A tryptophan sits one residue from the end of the target chain, offering a broad aromatic ring for a binder to close around. The target is a bacterial methylated-DNA--protein-cysteine methyltransferase, and the binder is a helical miniprotein of 93 residues.

Target sequence: MRWTVIDSPIDRLSVAVDESGVCGVHFGAVDGAGEVAEPEPMLAAAVEEVRAYFAGELTDFTVPLSVRRGSDFERAVWQQMSLIPYGEMRTYGEIAAAVGDPGAARAVGVACNRNPIPVIVPCHRIVGAGGKLVGFGGGLPRKRFLLELEARVALQRAWQ

Starting binder: REFSEETRENLKKSLKILIIVALNSVGEAEEEEEGEEEEEELLEEKRERSKATAQELIDFLEDKIEEFRERGRILFAEALEEVLEEFKEIVEQ

The predicted pose of the binder on its target:
Amino acid sequence: MRWTVIDSPIDRLSVAVDESGVCGVHFGAVDGAGEVAEPEPMLAAAVEEVRAYFAGELTDFTVPLSVRRGSDFERAVWQQMSLIPYGEMRTYGEIAAAVGDPGAARAVGVACNRNPIPVIVPCHRIVGAGGKLVGFGGGLPRKRFLLELEARVALQRAWQ
Amino acid sequence: REFSEETRENLKKSLKILIIVALNSVGEAEEEEEGEEEEEELLEEKRERSKATAQELIDFLEDKIEEFRERGRILFAEALEEVLEEFKEIVEQ
């Protein structure tokens, strides 16, 4: 696993890849990491896509993902998160139903908090009943920013 | 440029998210402390900020509705009006 740190509108982000793909995103600078001057091709592609995402130019990530941890339930939740389209939302209950356990909305929330690759695996697109923003591993200001960014980009495209 | 059912639904989805973000701009701080007298004043301030934020979004949508009508984009204006009416009902609750 190799980290690089980049700037973003939601402060510093750390991005990690392994031999199979992107395996981590963290809010903030990971200890002992800095910007990699000559990133390998997979890391460079991931950084390029994250930057394009924050510029409002990319709506669908294409970099391969390497999820190396999580229970069967957590992985199913993260897979359902990845199916939420750009600029859309789902509730925790809707994700629970989609993974085959409609009573598990609280457990879905726990799985969201354990998402190893936020932003790219879009846990910010899951909200509480009535649209409440109940939690986010990077803090609710970052969750609001991500949702607003996606909605504004989608709205601009609908108006044009 | 075609105004399709898909375009109408995409517009509504995007506006609903912006409404949700606006309504949540102050809400996260409300659960941290529960002092009796200070809590009541803080809650009233949060309500006033939330209403002001919601009113700004209402005003923005009304301006856009008029703009679309002036440009002859009547179906877009009608889609925005539908979302605005739903939003106003939520705010009045």

Every structure and outcome here comes from prediction, and none has been measured.

That tryptophan, target W159, initially lies against binder L11, F60, K64 and F68. The binder's first helix lays S14, L15, I17, L18 and V21 along the target helix from R144 to L155. Binder K13 and E28 form salt bridges with target E88 and R144, while binder N24 hydrogen-bonds to the target backbone at G131 and L133.

The first mutant makes two edits in helix 1, T7V and K13R, and the predicted effect is strongly positive. Arginine keeps lysine's salt bridge to target E88, and valine just grazes target A158. Among other shifts, binder R73 gains a hydrogen bond to the backbone of target W159. Neither edit can be credited alone, and both carry forward in the current lead.

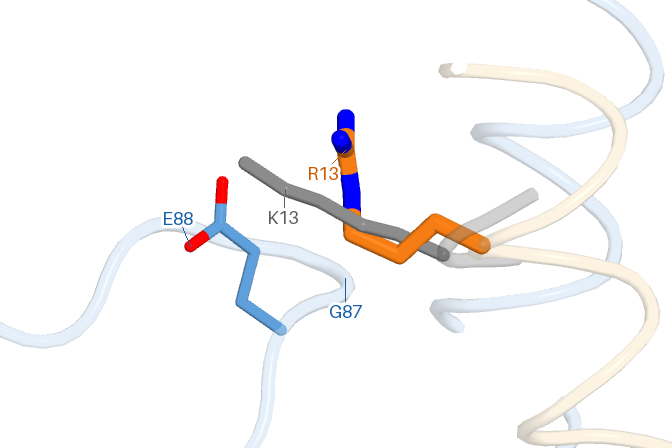
Binder K13R beside target G87 and E88, with the old side chain gray, the new one orange and target residues blue. Dashes in these pictures mark polar contacts in a single prediction; a bond that most other predictions lack is treated as absent in the text.

Pairing L11I in helix 1 with F68L in helix 2 is predicted to destabilize the complex. Position 11 still touches target L155 and A158 but loses W159. L68 reaches the tryptophan, yet binder F60, R73 and F76 all let go of it. The pair seems to loosen the pocket around the ring, and it is set aside.

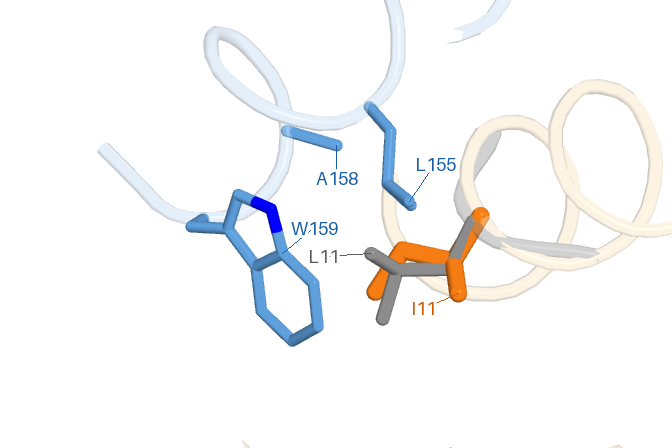
Binder L11I with target L155, A158 and W159.

V7F with S14G has a strongly negative predicted effect. In the current lead, V7 brushes target A158 and S14 rests on A154 and L155; the mutant cannot be placed reliably. Glycine may weaken helix 1, or phenylalanine may be too bulky for its position.

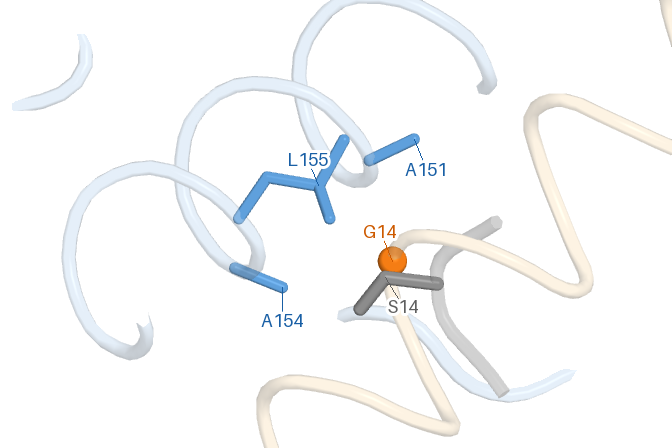
Binder S14G with target A151, A154 and L155.

The next mutant, I17R with V91L, is predicted to destabilize the complex greatly. Binder I17 fits against target E88, M89 and A151, whereas V91 in helix 3 makes no lasting contact. No dependable binding mode emerges. Position 17 is the likelier cause, since a long, charged side chain enters a largely nonpolar spot.

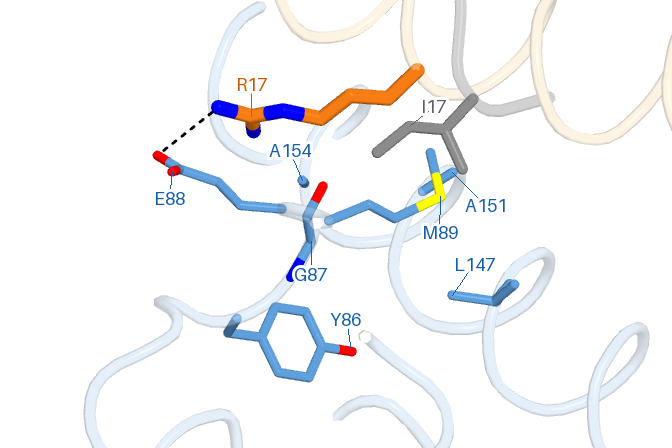
Binder I17R with nearby target residues, including E88, M89, L147 and A151.

For V7A with F76P, the predicted effect is strongly negative. Alanine gives up the light touch on target A158, proline loses the contact F76 makes with target W159, and binder R73 loses its hydrogen bond to that residue. Proline lacks a backbone amide hydrogen, so it may distort helix 3 besides removing an aromatic wall of the pocket.

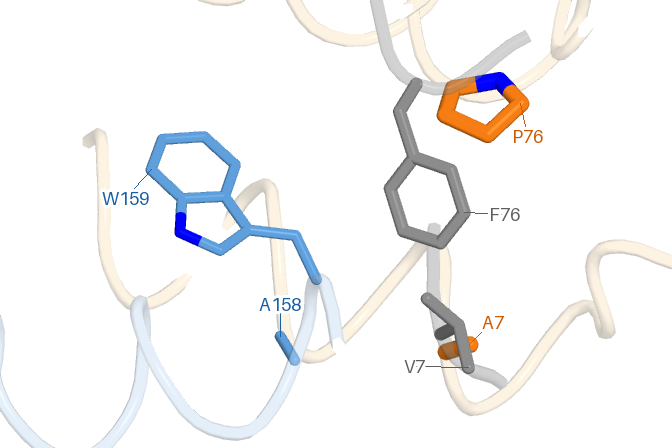
Binder F76P and V7A with target A158 and W159.

Combining S14L and K64Y is predicted to destabilize the complex severely. Binder S14 lies close against the target helix and K64 flanks target W159; with both replaced, the binder's placement is uncertain. Either bulkier side chain could crowd its site.

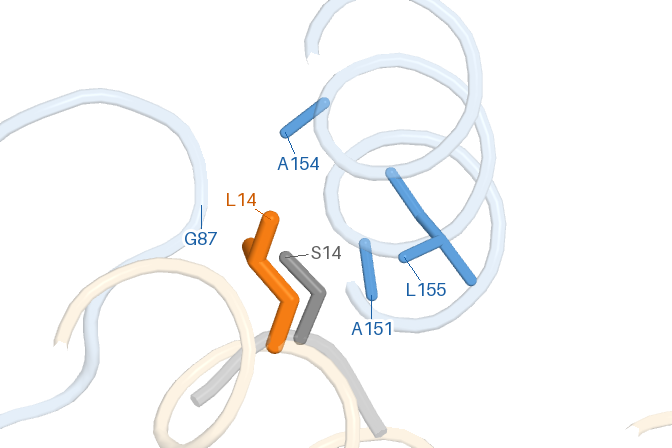
Binder S14L with target G87, A151, A154 and L155.

V21A together with F68L gives a large negative predicted effect. Binder V21 normally meets target R144 and L147, and F68 meets W159. Both edits trim nonpolar surface, which may explain why no convincing complex forms, though their shares cannot be separated.

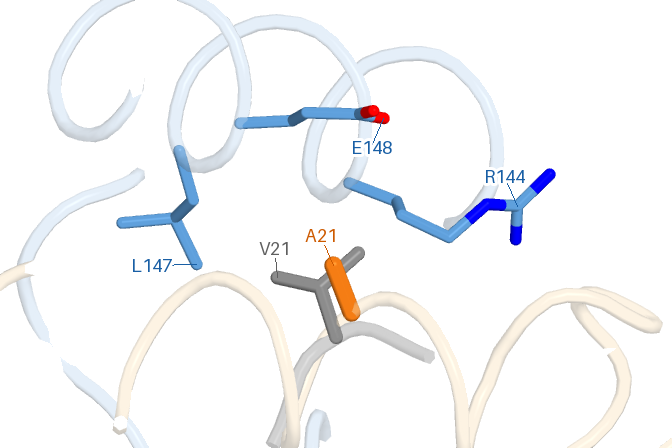
Binder V21A with target R144, L147 and E148.

The single edit K64A, in helix 2, is predicted to destabilize the complex sharply. The lysine lies against target W159, and with alanine the binder finds no clear docking position. Lysine has a long hydrocarbon stem beneath its charge, which probably covers the ring in a way a methyl group cannot.

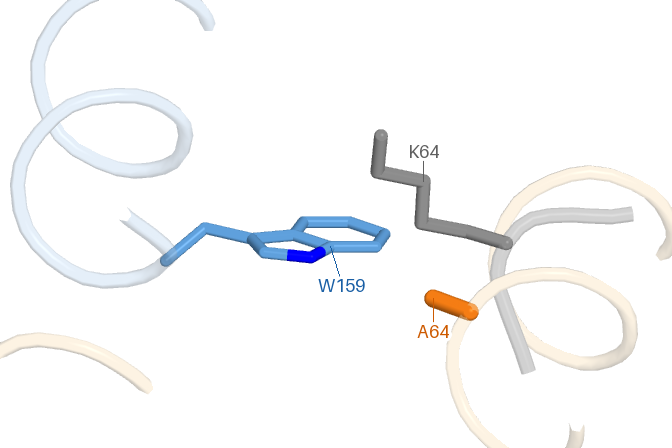
Binder K64A with target W159.

With R1S at the binder's N terminus and L80V in helix 3, the predicted effect is positive. Where arginine only skims target R157, A158 and Q160, serine makes a backbone-to-backbone hydrogen bond with Q160. That bond uses no side chain, so the smaller residue may simply let the chains approach. V80 keeps leucine's contact with target W159. Either edit could be responsible, and both join the current lead.

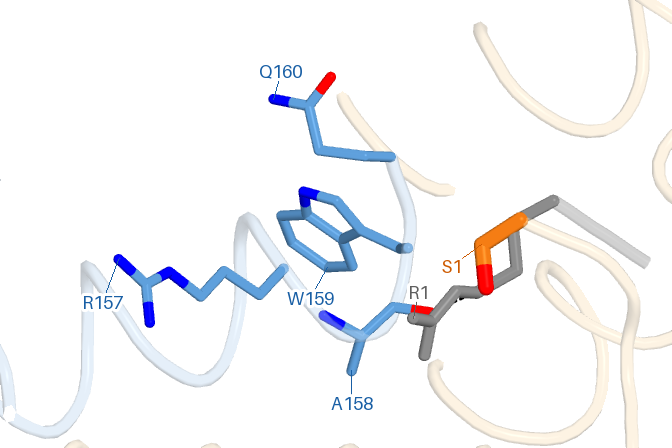
Binder R1S with target R157, A158, W159 and Q160.

I17D alone has a strongly negative predicted effect. Isoleucine's fit against target E88, M89 and A151 gives way to an unresolved interface. Aspartate offers little nonpolar surface and may repel E88. Read alongside the I17R mutant, this suggests that the site suits neither charge.

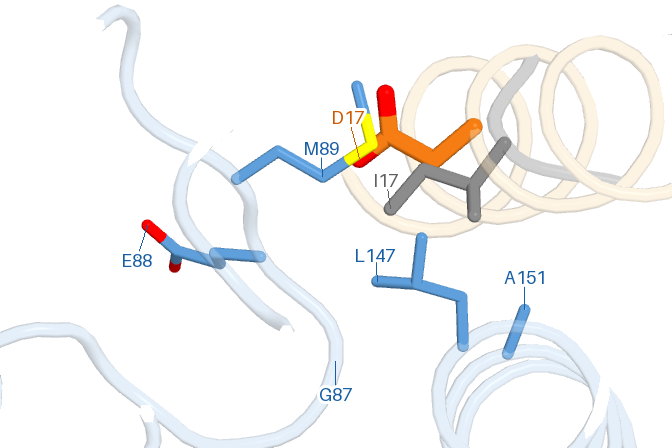
Binder I17D, laid onto the earlier design's pose, with target G87, E88, M89, L147 and A151.

The neighboring edits S14D and L15Q are predicted to destabilize the complex greatly. Both original residues touch target L155, and S14 also touches A154. The mutant yields no trustworthy arrangement, plausibly because burying a carboxylate and an amide against this nonpolar patch strips them of water without supplying new partners.

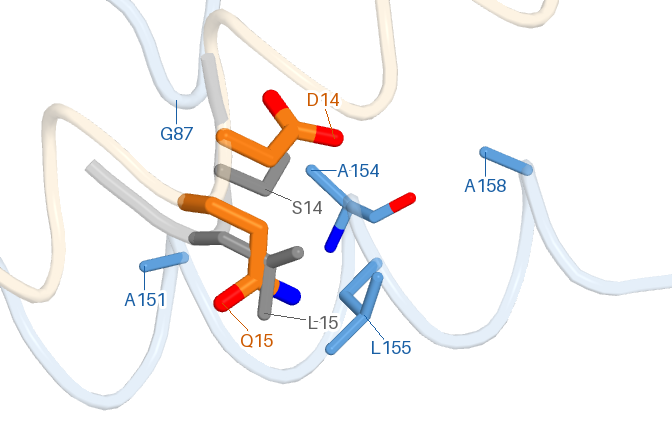
Binder S14D and L15Q with target G87, A151, A154, L155 and A158.

For R13V, the predicted effect is large and negative. Valine is short and uncharged, so it cannot reproduce arginine's salt bridge to target E88, and the binder no longer docks with any certainty. Both lysine and arginine make that bridge, which points to a need for reach and positive charge.

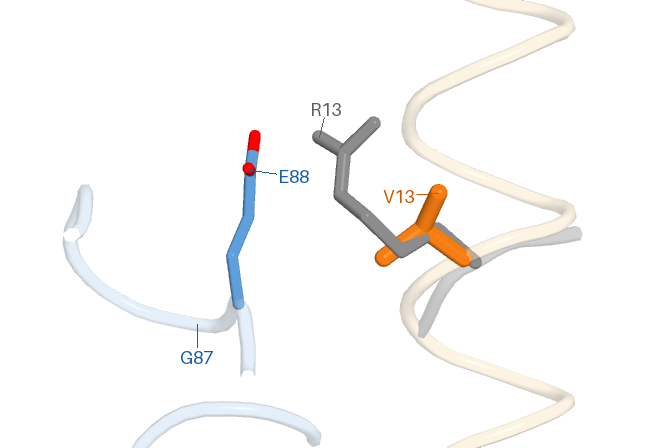
Binder R13V with target G87 and E88.

L11I, now on its own, is predicted to stabilize the complex, and it enters the current lead. Isoleucine touches target L155 and W159 just as leucine does, while binder S14 loses its contact with target A154, so the contacts do not explain the gain. The earlier setback with L11I may reflect its partner F68L, or a background that lacked R1S and L80V. A paired result need not hold for each edit.

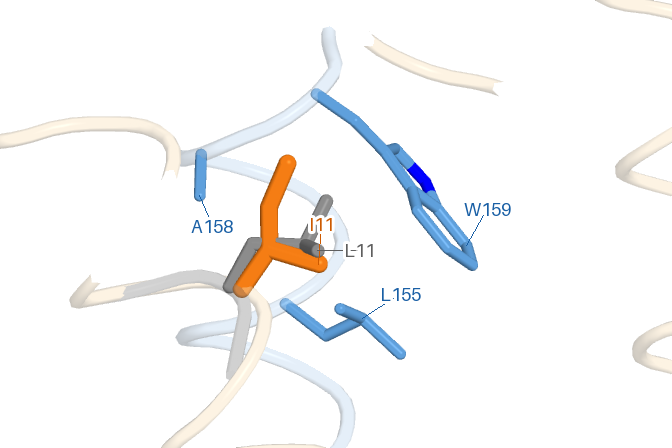
Binder L11I as a single edit, with target L155, A158 and W159.

L15F with I17V has a strongly negative predicted effect. F15 keeps target L155 and adds W159, but binder F60 and V80 lose the tryptophan, as though displaced by the new ring. V17 retains target M89 and A151 while trading E88 for L147. Either change could be costly, and new contacts alone do not guarantee improvement.

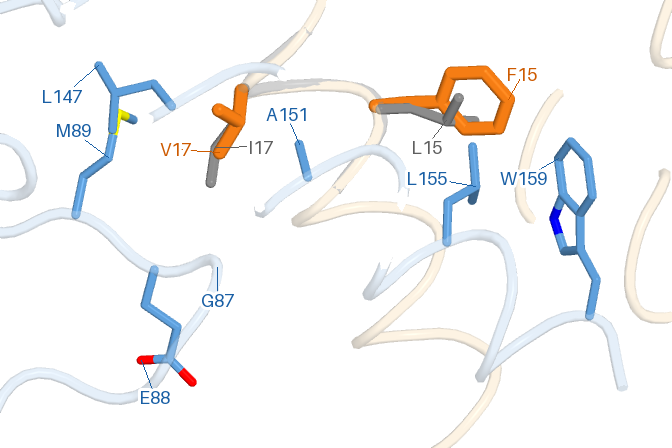
Binder I17V and L15F with target residues including E88, M89, L147, L155 and W159.

N24D in helix 1 with R73L in a loop is predicted to destabilize the complex severely. Aspartate gains a salt bridge to target R144 but loses asparagine's hydrogen bonds to the G131 and L133 backbone. Leucine drops arginine's bonds to the backbone of target W159 and Q160, and binder S1 loses its bonds to A158 and Q160. Neither new side chain can donate a hydrogen bond, and the added charge pair apparently does not compensate.

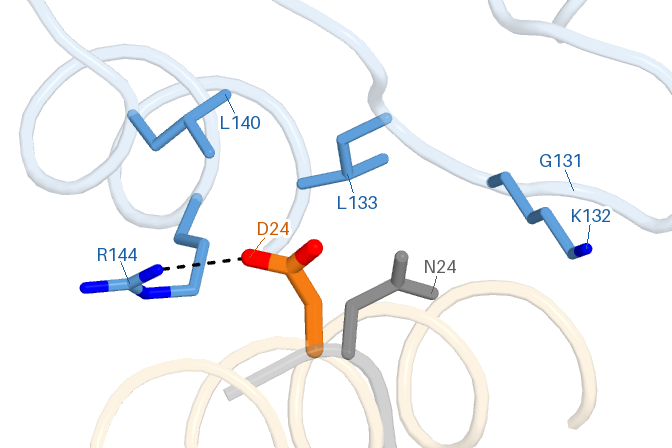
Binder N24D with target G131, K132, L133, L140 and R144.

The best design overall carries R1S, T7V, L11I, K13R and L80V. Their combined predicted effect relative to the start is strongly positive, and the interface is modelled with confidence.

Final binder: SEFSEEVRENIKRSLKILIIVALNSVGEAEEEEEGEEEEEELLEEKRERSKATAQELIDFLEDKIEEFRERGRILFAEAVEEVLEEFKEIVEQ

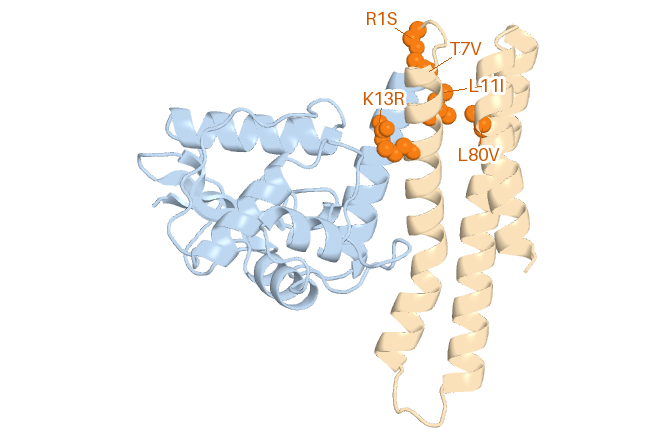
The final complex, with the target pale blue, the binder pale orange and side chains that differ from the start as orange spheres.

The predictions favor a binder that surrounds target W159 with aromatic residues at 60, 68 and 76, branched nonpolar residues at 11 and 80, and a long side chain such as lysine at 64. Along the target helix, they favor a small serine at binder position 14 and aliphatic residues at 15, 17, 18 and 21. Polar contacts complete the modelled interface: binder R13 and E28 pair with target E88 and R144, while binder S1, N24 and R73 hydrogen-bond to the target backbone.

The clearest things to avoid, each tested alone, are aspartate at 17, valine in place of the positive charge at 13, and shortening 64 to alanine. Paired edits also caution, less directly, against glycine or proline in the contacting helices, bulk or added polarity at 14 and 15, smaller side chains at 21 and 68, and losing the hydrogen-bond donors at 24 and 73.